The target was the DivIVA domain-containing protein from Candidatus Moranbacteria bacterium.

Target sequence: MMTYDIDPNRSFEQNIFFEVKRRAHEQGVTDLNEYLDLVTEVIAEKLDDGVLTKHDDLTQLRSDLEHRFSELGDVTDEY

Starting nanobody (VHH), numbered sequentially along the chain: QVKLQQSGGGLVQPGGSLRLSCAASESSAVYKRMGWYRQAPGNQRELVATIGSYGGINYADSVKGRFTISRDNAKNTVYLQMNNLEPGDTAVYYCNLDLTDRYLTFYDYWGQGTQVTVSS

Backbone model:
């Protein structure tokens, strides 16, 4: 698929990841399953306000965010 | 396996009002979107109004300002208040429930339909 699909997903992916990381820090989440629950929760909020829809590839977005679980502990990502 | 029970509808004169209700059986989901679509004879089913788990509302342009969707979470029920009805609102109204599981897979359920007729 063309890069324009990646650009919106990268922007939403980055925003979702930073929000999930913030919530994980606040809640003490370090487990993959708990991390993925936060990912799903943030995506559900974006579905509700219309930023994302069921026509977006949410399965791929969740998969991409799953692969970023290892970054959860990186202090330097704050910048 | 989720069941949607619709109520309301009927015959009303132009300018009149009706209220539709739709109650859903219990379900397990991380996100739900619920509301109404309508279908007039010879037309495709079209969105009327939906409301999501976090209160996000979407209306068709043709009903904005006349129709109001609301939700009673304790009863797992949504309501559509239809004011200033026009003959063009005549249709079968179908309740819809869209569920999302923890893996973000969508599941779609429909009510039986209720007739709304606006006629002088």
């Amino acid at each position: 698929m063309m890069t324009y699909d990646i650009d919106p997903n990268r922007s939403f992916e980055q925003n979702i990841f930073f929000e999930v990381k913030r919530r994980a820090h606040e809640q003490g989440v370090t487990d993959l399953n708990e991390y993925l629950d936060l990912v799903t929760e943030v995506i559900a909020e974006k579905l509700d306000d219309g930023v994302l829809t069921k026509h977006d590839d949410l399965t791929q977005l969740r998969s991409d965010l799953e692969h970023r679980f290892s970054e959860l502990g990186d202090v330097t990502d704050e910048y | 396996q989720v069941k949607l029970q619709q109520s309301g509808g009927g015959l009303v004169q132009p300018g009149g009002s009706l209220r539709l209700s739709c109650a859903a059986s219990e379900s397990s989901a991380v996100y739900k979107r619920m509301g109404w679509y309508r279908q007039a004879p010879g037309n495709q089913r079209e969105l009327v109004a939906t409301i999501g788990s976090y209160g996000g509302i979407n209306y068709a342009d043709s009903v904005k300002g006349r129709f109001t969707i609301s939700r009673d979470n304790a009863k797992n029920t949504v309501y559509l208040q239809m004011n200033n009805l026009e003959p063009g609102d005549t249709a079968v109204y179908y309740c819809n429930l869209d569920l999302t599981d923890r893996y973000l897979t969508f599941y779609d359920y429909w009510g039986q339909g209720t007739q709304v007729t606006v006629s002088s």

All structures and outcomes here were computed, not measured by experiment.

The first candidate carried Tyr31Lys in CDR1, after which the binder was predicted to show a large loss in affinity relative to the start. The tyrosine had rested against the target's Ala44, Leu47 and Asp48 and hydrogen-bonded to Asp48. With lysine, no reliable binding arrangement emerged. A positive charge might seem a good match for Asp48, but this stretch of helix probably needed the broad face of a ring.

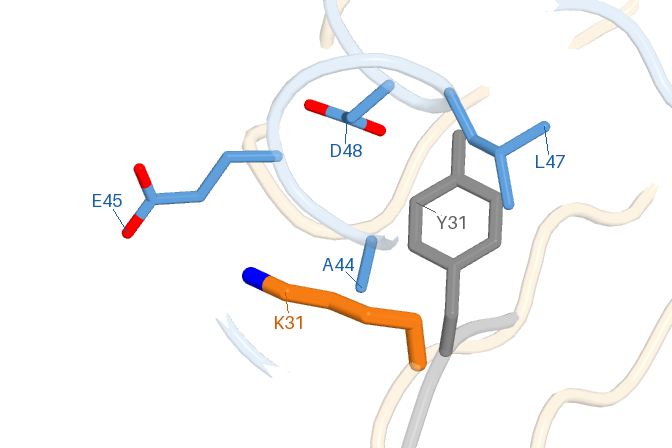
Tyr31Lys beside target Ala44, Glu45, Leu47 and Asp48, with the old side chain gray, the new one orange and target residues blue. Throughout, dashed lines are the polar contacts of just the one model drawn; the text goes by what most predictions agree on, which may be fewer bonds.

The Val30Ile and Tyr31Trp candidate's engagement with the target likely remained steady, so the start stayed the running best. Isoleucine touched target Thr40 as valine had, and tryptophan reproduced the tyrosine's packing and hydrogen bond, consistent with an aromatic ring being what mattered there. The larger side chains reached nothing new, and CDR3 gave up some contacts with target Thr40 and Arg62.

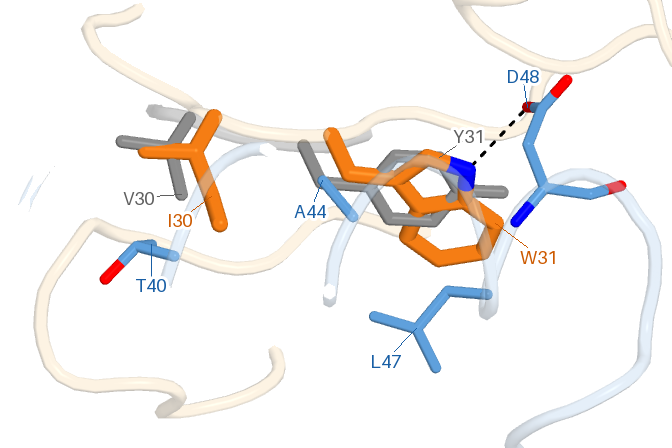
Val30Ile and Tyr31Trp with target Thr40, Ala44, Leu47 and Asp48.

If the binder underwent Arg33Gly in CDR1, its complex with the target was expected to form far less readily. The arginine had held target Asp48 through a salt bridge and a hydrogen bond to its backbone. Glycine has no side chain to do either, which may be why this candidate could not be placed with confidence.

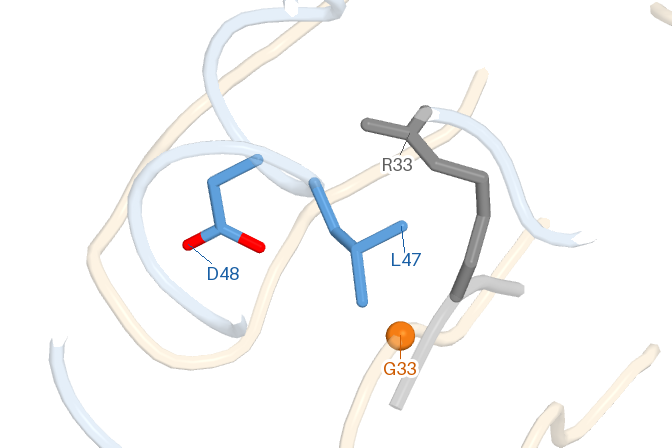
Arg33Gly with target Leu47 and Asp48.

After Asp108Glu in CDR3, the binder showed a predicted gain in affinity, and this candidate became the running best. The aspartate had made no lasting contact with the target, whereas glutamate formed a salt bridge with Lys54 in a target loop. The extra methylene presumably let an acid sit more comfortably near that lysine, though this did not establish that the bridge was required.

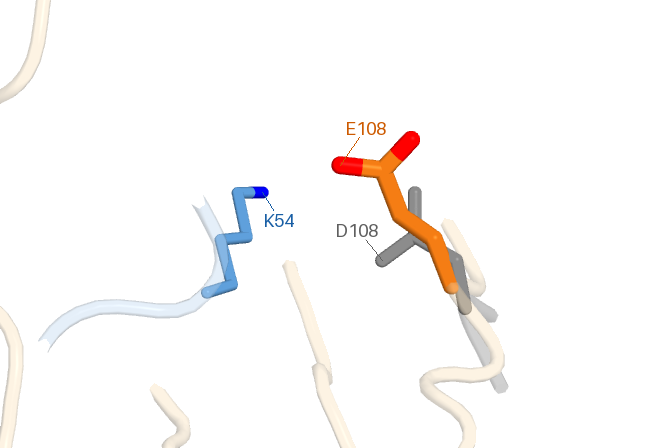
Asp108Glu with target Lys54.

With Leu104Met in CDR3, engagement likely held level with the running best, and the edit was not kept. Leucine had nestled among target Thr40, Ile43, Leu58 and Arg62. Methionine met the same residues and also reached Thr59, so this largely nonpolar patch seemed to accept either hydrophobic shape.

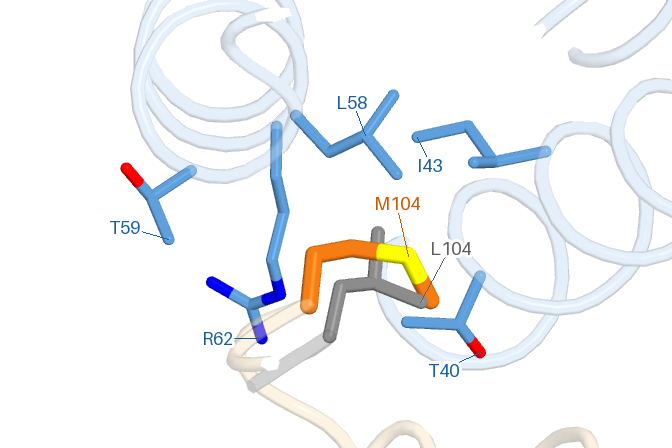
Leu104Met with target Thr40, Ile43, Leu58, Thr59 and Arg62.

When the binder underwent Phe106Val in CDR3, the complex was predicted to form more readily, and the edit joined Glu108 in the running best. Phenylalanine had lain against target Leu47, Lys54 and Leu58, while valine touched only Lys54. Binder Glu108 now packed against that lysine too, and binder Gly55 lost its backbone hydrogen bond to target Asp48. The smaller residue may have let the loop settle better, but the contacts alone did not explain the gain.

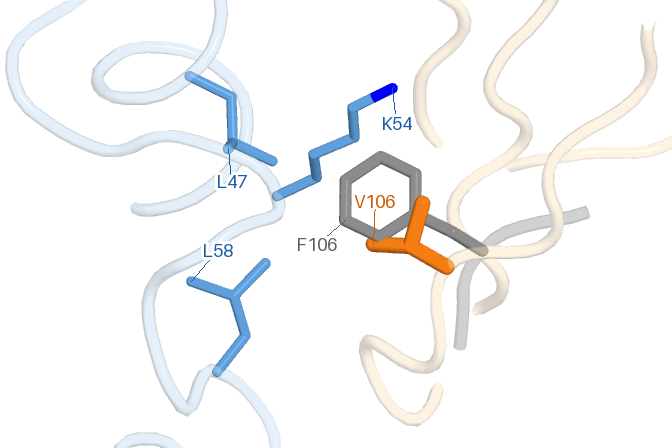
Phe106Val with target Leu47, Lys54 and Leu58.

After Tyr54His in CDR2 and Arg102Lys in CDR3, the binder's computed affinity fell far below the running best, with no dependable model of the complex. The tyrosine had covered target Ala44, Glu45 and Asp48, its backbone bonding to Asp48. The arginine had formed a salt bridge with target Asp37 and a backbone hydrogen bond to Thr40. This candidate alone could not assign the loss to either edit.

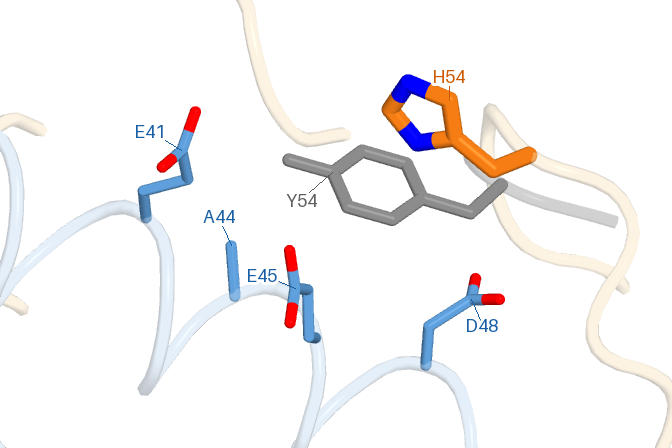
Tyr54His, with the variant laid onto the earlier design's pose, beside target Glu41, Ala44, Glu45 and Asp48.

The Glu108Asp candidate's engagement with the target likely faded, so glutamate stayed. In this background aspartate did form the salt bridge with target Lys54, but it lacked glutamate's packing against that residue. The difference between the acids therefore seemed to lie in fit more than in charge pairing.

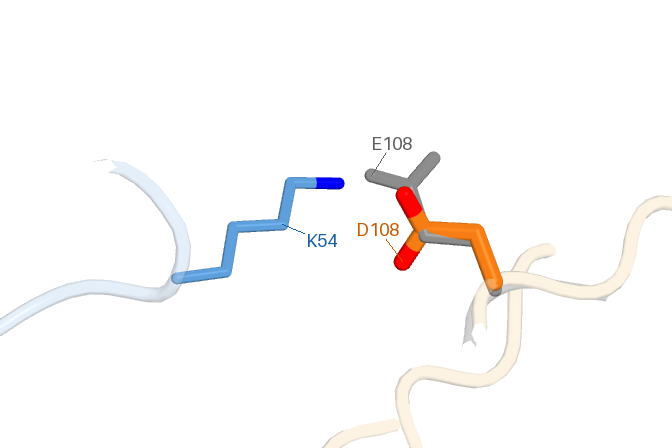
Glu108Asp with target Lys54.

If the binder took on Thr100Ile in CDR3, its complex was expected to form about as readily as that of the running best, which was retained. Threonine had only grazed target Leu47, and isoleucine did the same. Greater hydrophobicity apparently offered little without more reach.

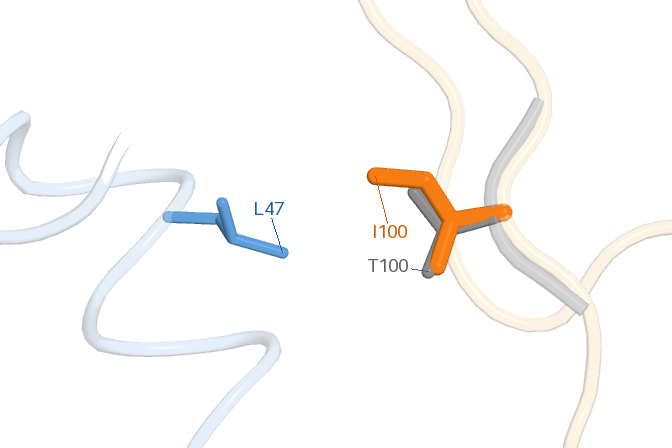
Thr100Ile with target Leu47.

After Gly56Arg in CDR2, the binder was modelled to lose affinity relative to the running best. The position kept its backbone hydrogen bond to target Asp48, and arginine added packing against Asp48 and Asp49. However, binder Tyr31 lost its bond to the backbone of target Asp48, and binder Glu108 let go of target Lys54. Accommodating the bulky side chain probably cost more across the interface than it earned locally.

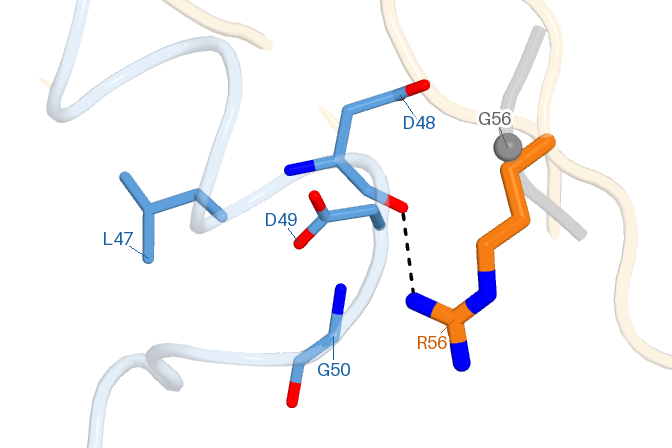
Gly56Arg with target Leu47, Asp48, Asp49 and Gly50.

With Tyr54His alone, engagement with the target likely faded sharply. Histidine preserved the backbone hydrogen bond and packing at target Asp48 but no longer covered Ala44 and Glu45. A new bond from binder Tyr31 to the backbone of target Leu47 did not compensate. Tyrosine's larger ring thus appeared important, and this edit could have accounted for the earlier paired loss, leaving the effect of Arg102Lys unknown.

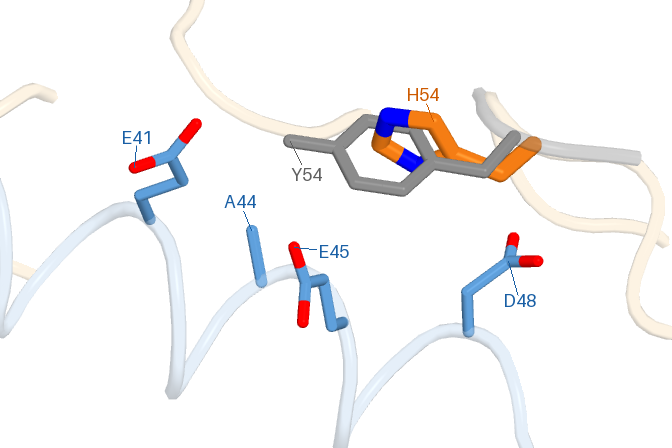
Tyr54His with target Glu41, Ala44, Glu45 and Asp48.

When the binder underwent Gly52Lys in CDR2, the complex was predicted to form far less readily. Glycine had just brushed target Asp48. Lysine made salt bridges with target Glu45 and Asp49, but the whole binder shifted, bringing its Tyr54 to target Arg23 and Glu26 and its Tyr31 from target Leu47 to Glu45. Binder Tyr31 and Arg33 both lost their bonds to the backbone of target Asp48. There seemed to be no room for lysine in the original arrangement.

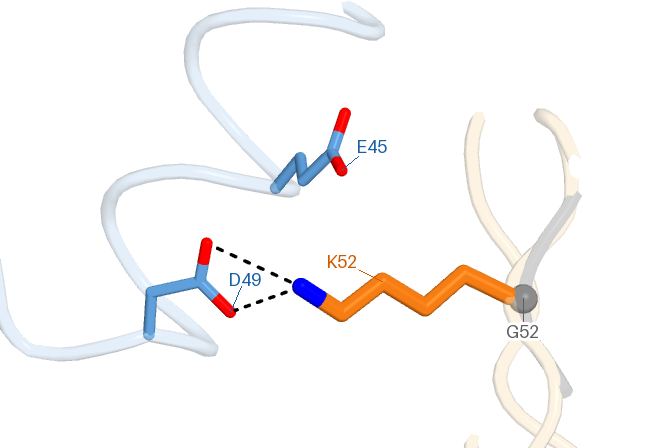
Gly52Lys, with the old binder laid onto the new pose, beside target Glu45 and Asp49.

After Leu99Ala in CDR3, the binder showed predicted parity in affinity with the running best, and the edit was not carried forward. Neither side chain made sustained contact with the target, which probably explained the tolerance. Binder Val30 slipped off target Thr40 at no evident cost.

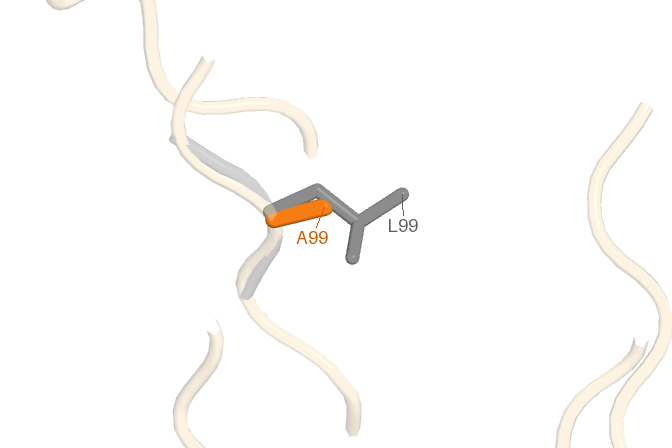
Leu99Ala, with no target residue close enough to be drawn.

The Thr100Tyr and Leu104Met candidate's engagement with the target likely intensified, and both CDR3 edits entered the running best. Where threonine had scarcely reached target Leu47, tyrosine lay against both Leu47 and Leu58. Methionine kept leucine's contacts with target Ile43, Leu58 and Arg62 and added Thr40, which leucine no longer touched in this background. The earlier neutral result for Leu104Met pointed toward the ring's cover of the target leucines as the cause, but Thr100Tyr was not tested alone, so the credit stayed with the pair.

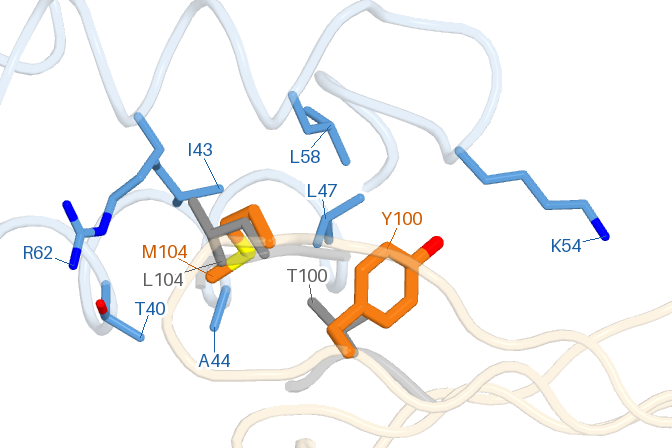
Thr100Tyr and Leu104Met with target Thr40, Ile43, Ala44, Leu47, Lys54, Leu58 and Arg62.

If the binder then underwent Glu108Gly, its complex was expected to form about as readily, so the running best kept glutamate. Glycine gave up both the packing and the salt bridge with target Lys54. The contacts did not explain why that was tolerated when aspartate had hurt. Perhaps the remodelled CDR3 depended less on this position, or glycine's flexibility offset the loss.

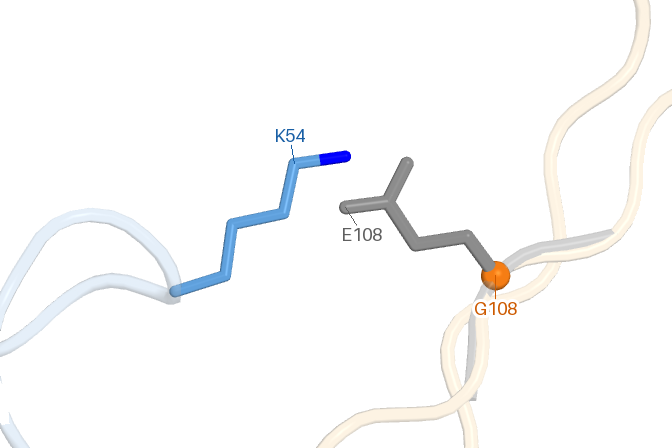
Glu108Gly with target Lys54.

After Gly52Arg, the binder was predicted to show a large loss in affinity relative to the running best. Unlike the lightly touching glycine, arginine pressed against target Asp48 and bonded to its backbone. Meanwhile binder Arg33 lost its salt bridge and hydrogen bond with that residue, and binder Tyr31 lost its bond to the Asp48 side chain. New contacts from binder Tyr31 to target Leu47 and from binder Tyr100 to target Lys54 did not make up for this. As with lysine, a long side chain here appeared to displace better partners.

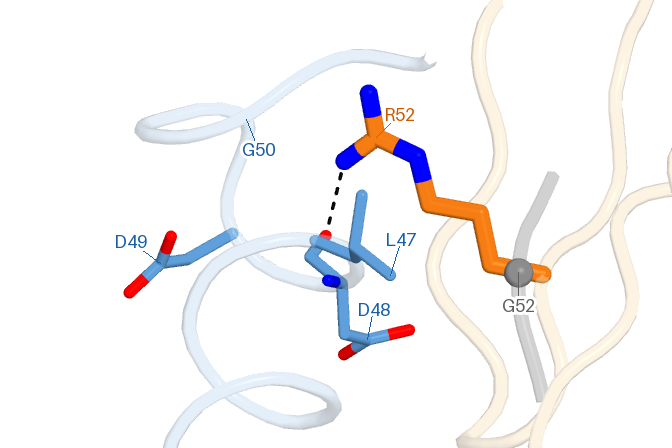
Gly52Arg with target Leu47, Asp48, Asp49 and Gly50.

The best design overall combined Thr100Tyr, Leu104Met, Phe106Val and Asp108Glu. Its interface was modelled with confidence, and its predicted binding was far better than that of the start.

Final sequence: QVKLQQSGGGLVQPGGSLRLSCAASESSAVYKRMGWYRQAPGNQRELVATIGSYGGINYADSVKGRFTISRDNAKNTVYLQMNNLEPGDTAVYYCNLDLYDRYMTVYEYWGQGTQVTVSS

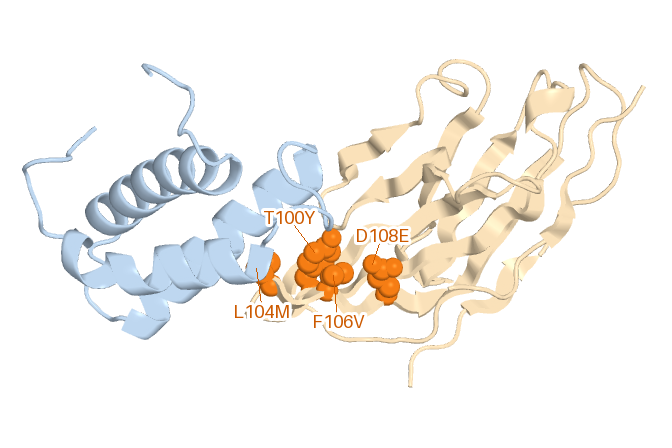
The whole final complex, with the target pale blue, the binder pale orange and the side chains that differ from the start as orange spheres.

Taken together, the predictions favored a binder built around target Asp48 and the helix face next to it. That meant a large aromatic at binder position 31, either tyrosine or tryptophan, an arginine at 33 to pair with the acid, and a tyrosine at 54 to cover target Ala44 and Glu45. They also favored a compact CDR2, with glycines at 52 and 56 and the backbone of binder Ser53, Tyr54 and Gly56 hydrogen-bonding to target Asp48.

In CDR3, the predictions favored hydrophobic cover for target Ile43, Leu47 and Leu58, supplied by binder Tyr100 together with Met104, and valine over phenylalanine at 106. Binder Asp98 and Glu108 paired with target Lys54, although Asp98 was never varied, and at 108 glutamate beat aspartate yet could be replaced by glycine in the final background. The edits to avoid were those that stripped the large rings or Arg33 from the binder, or crowded its CDR2 glycine positions with long basic side chains. However inviting the target's acidic patch looked, those added charges came with broken contacts at Asp48 and weaker predicted binding.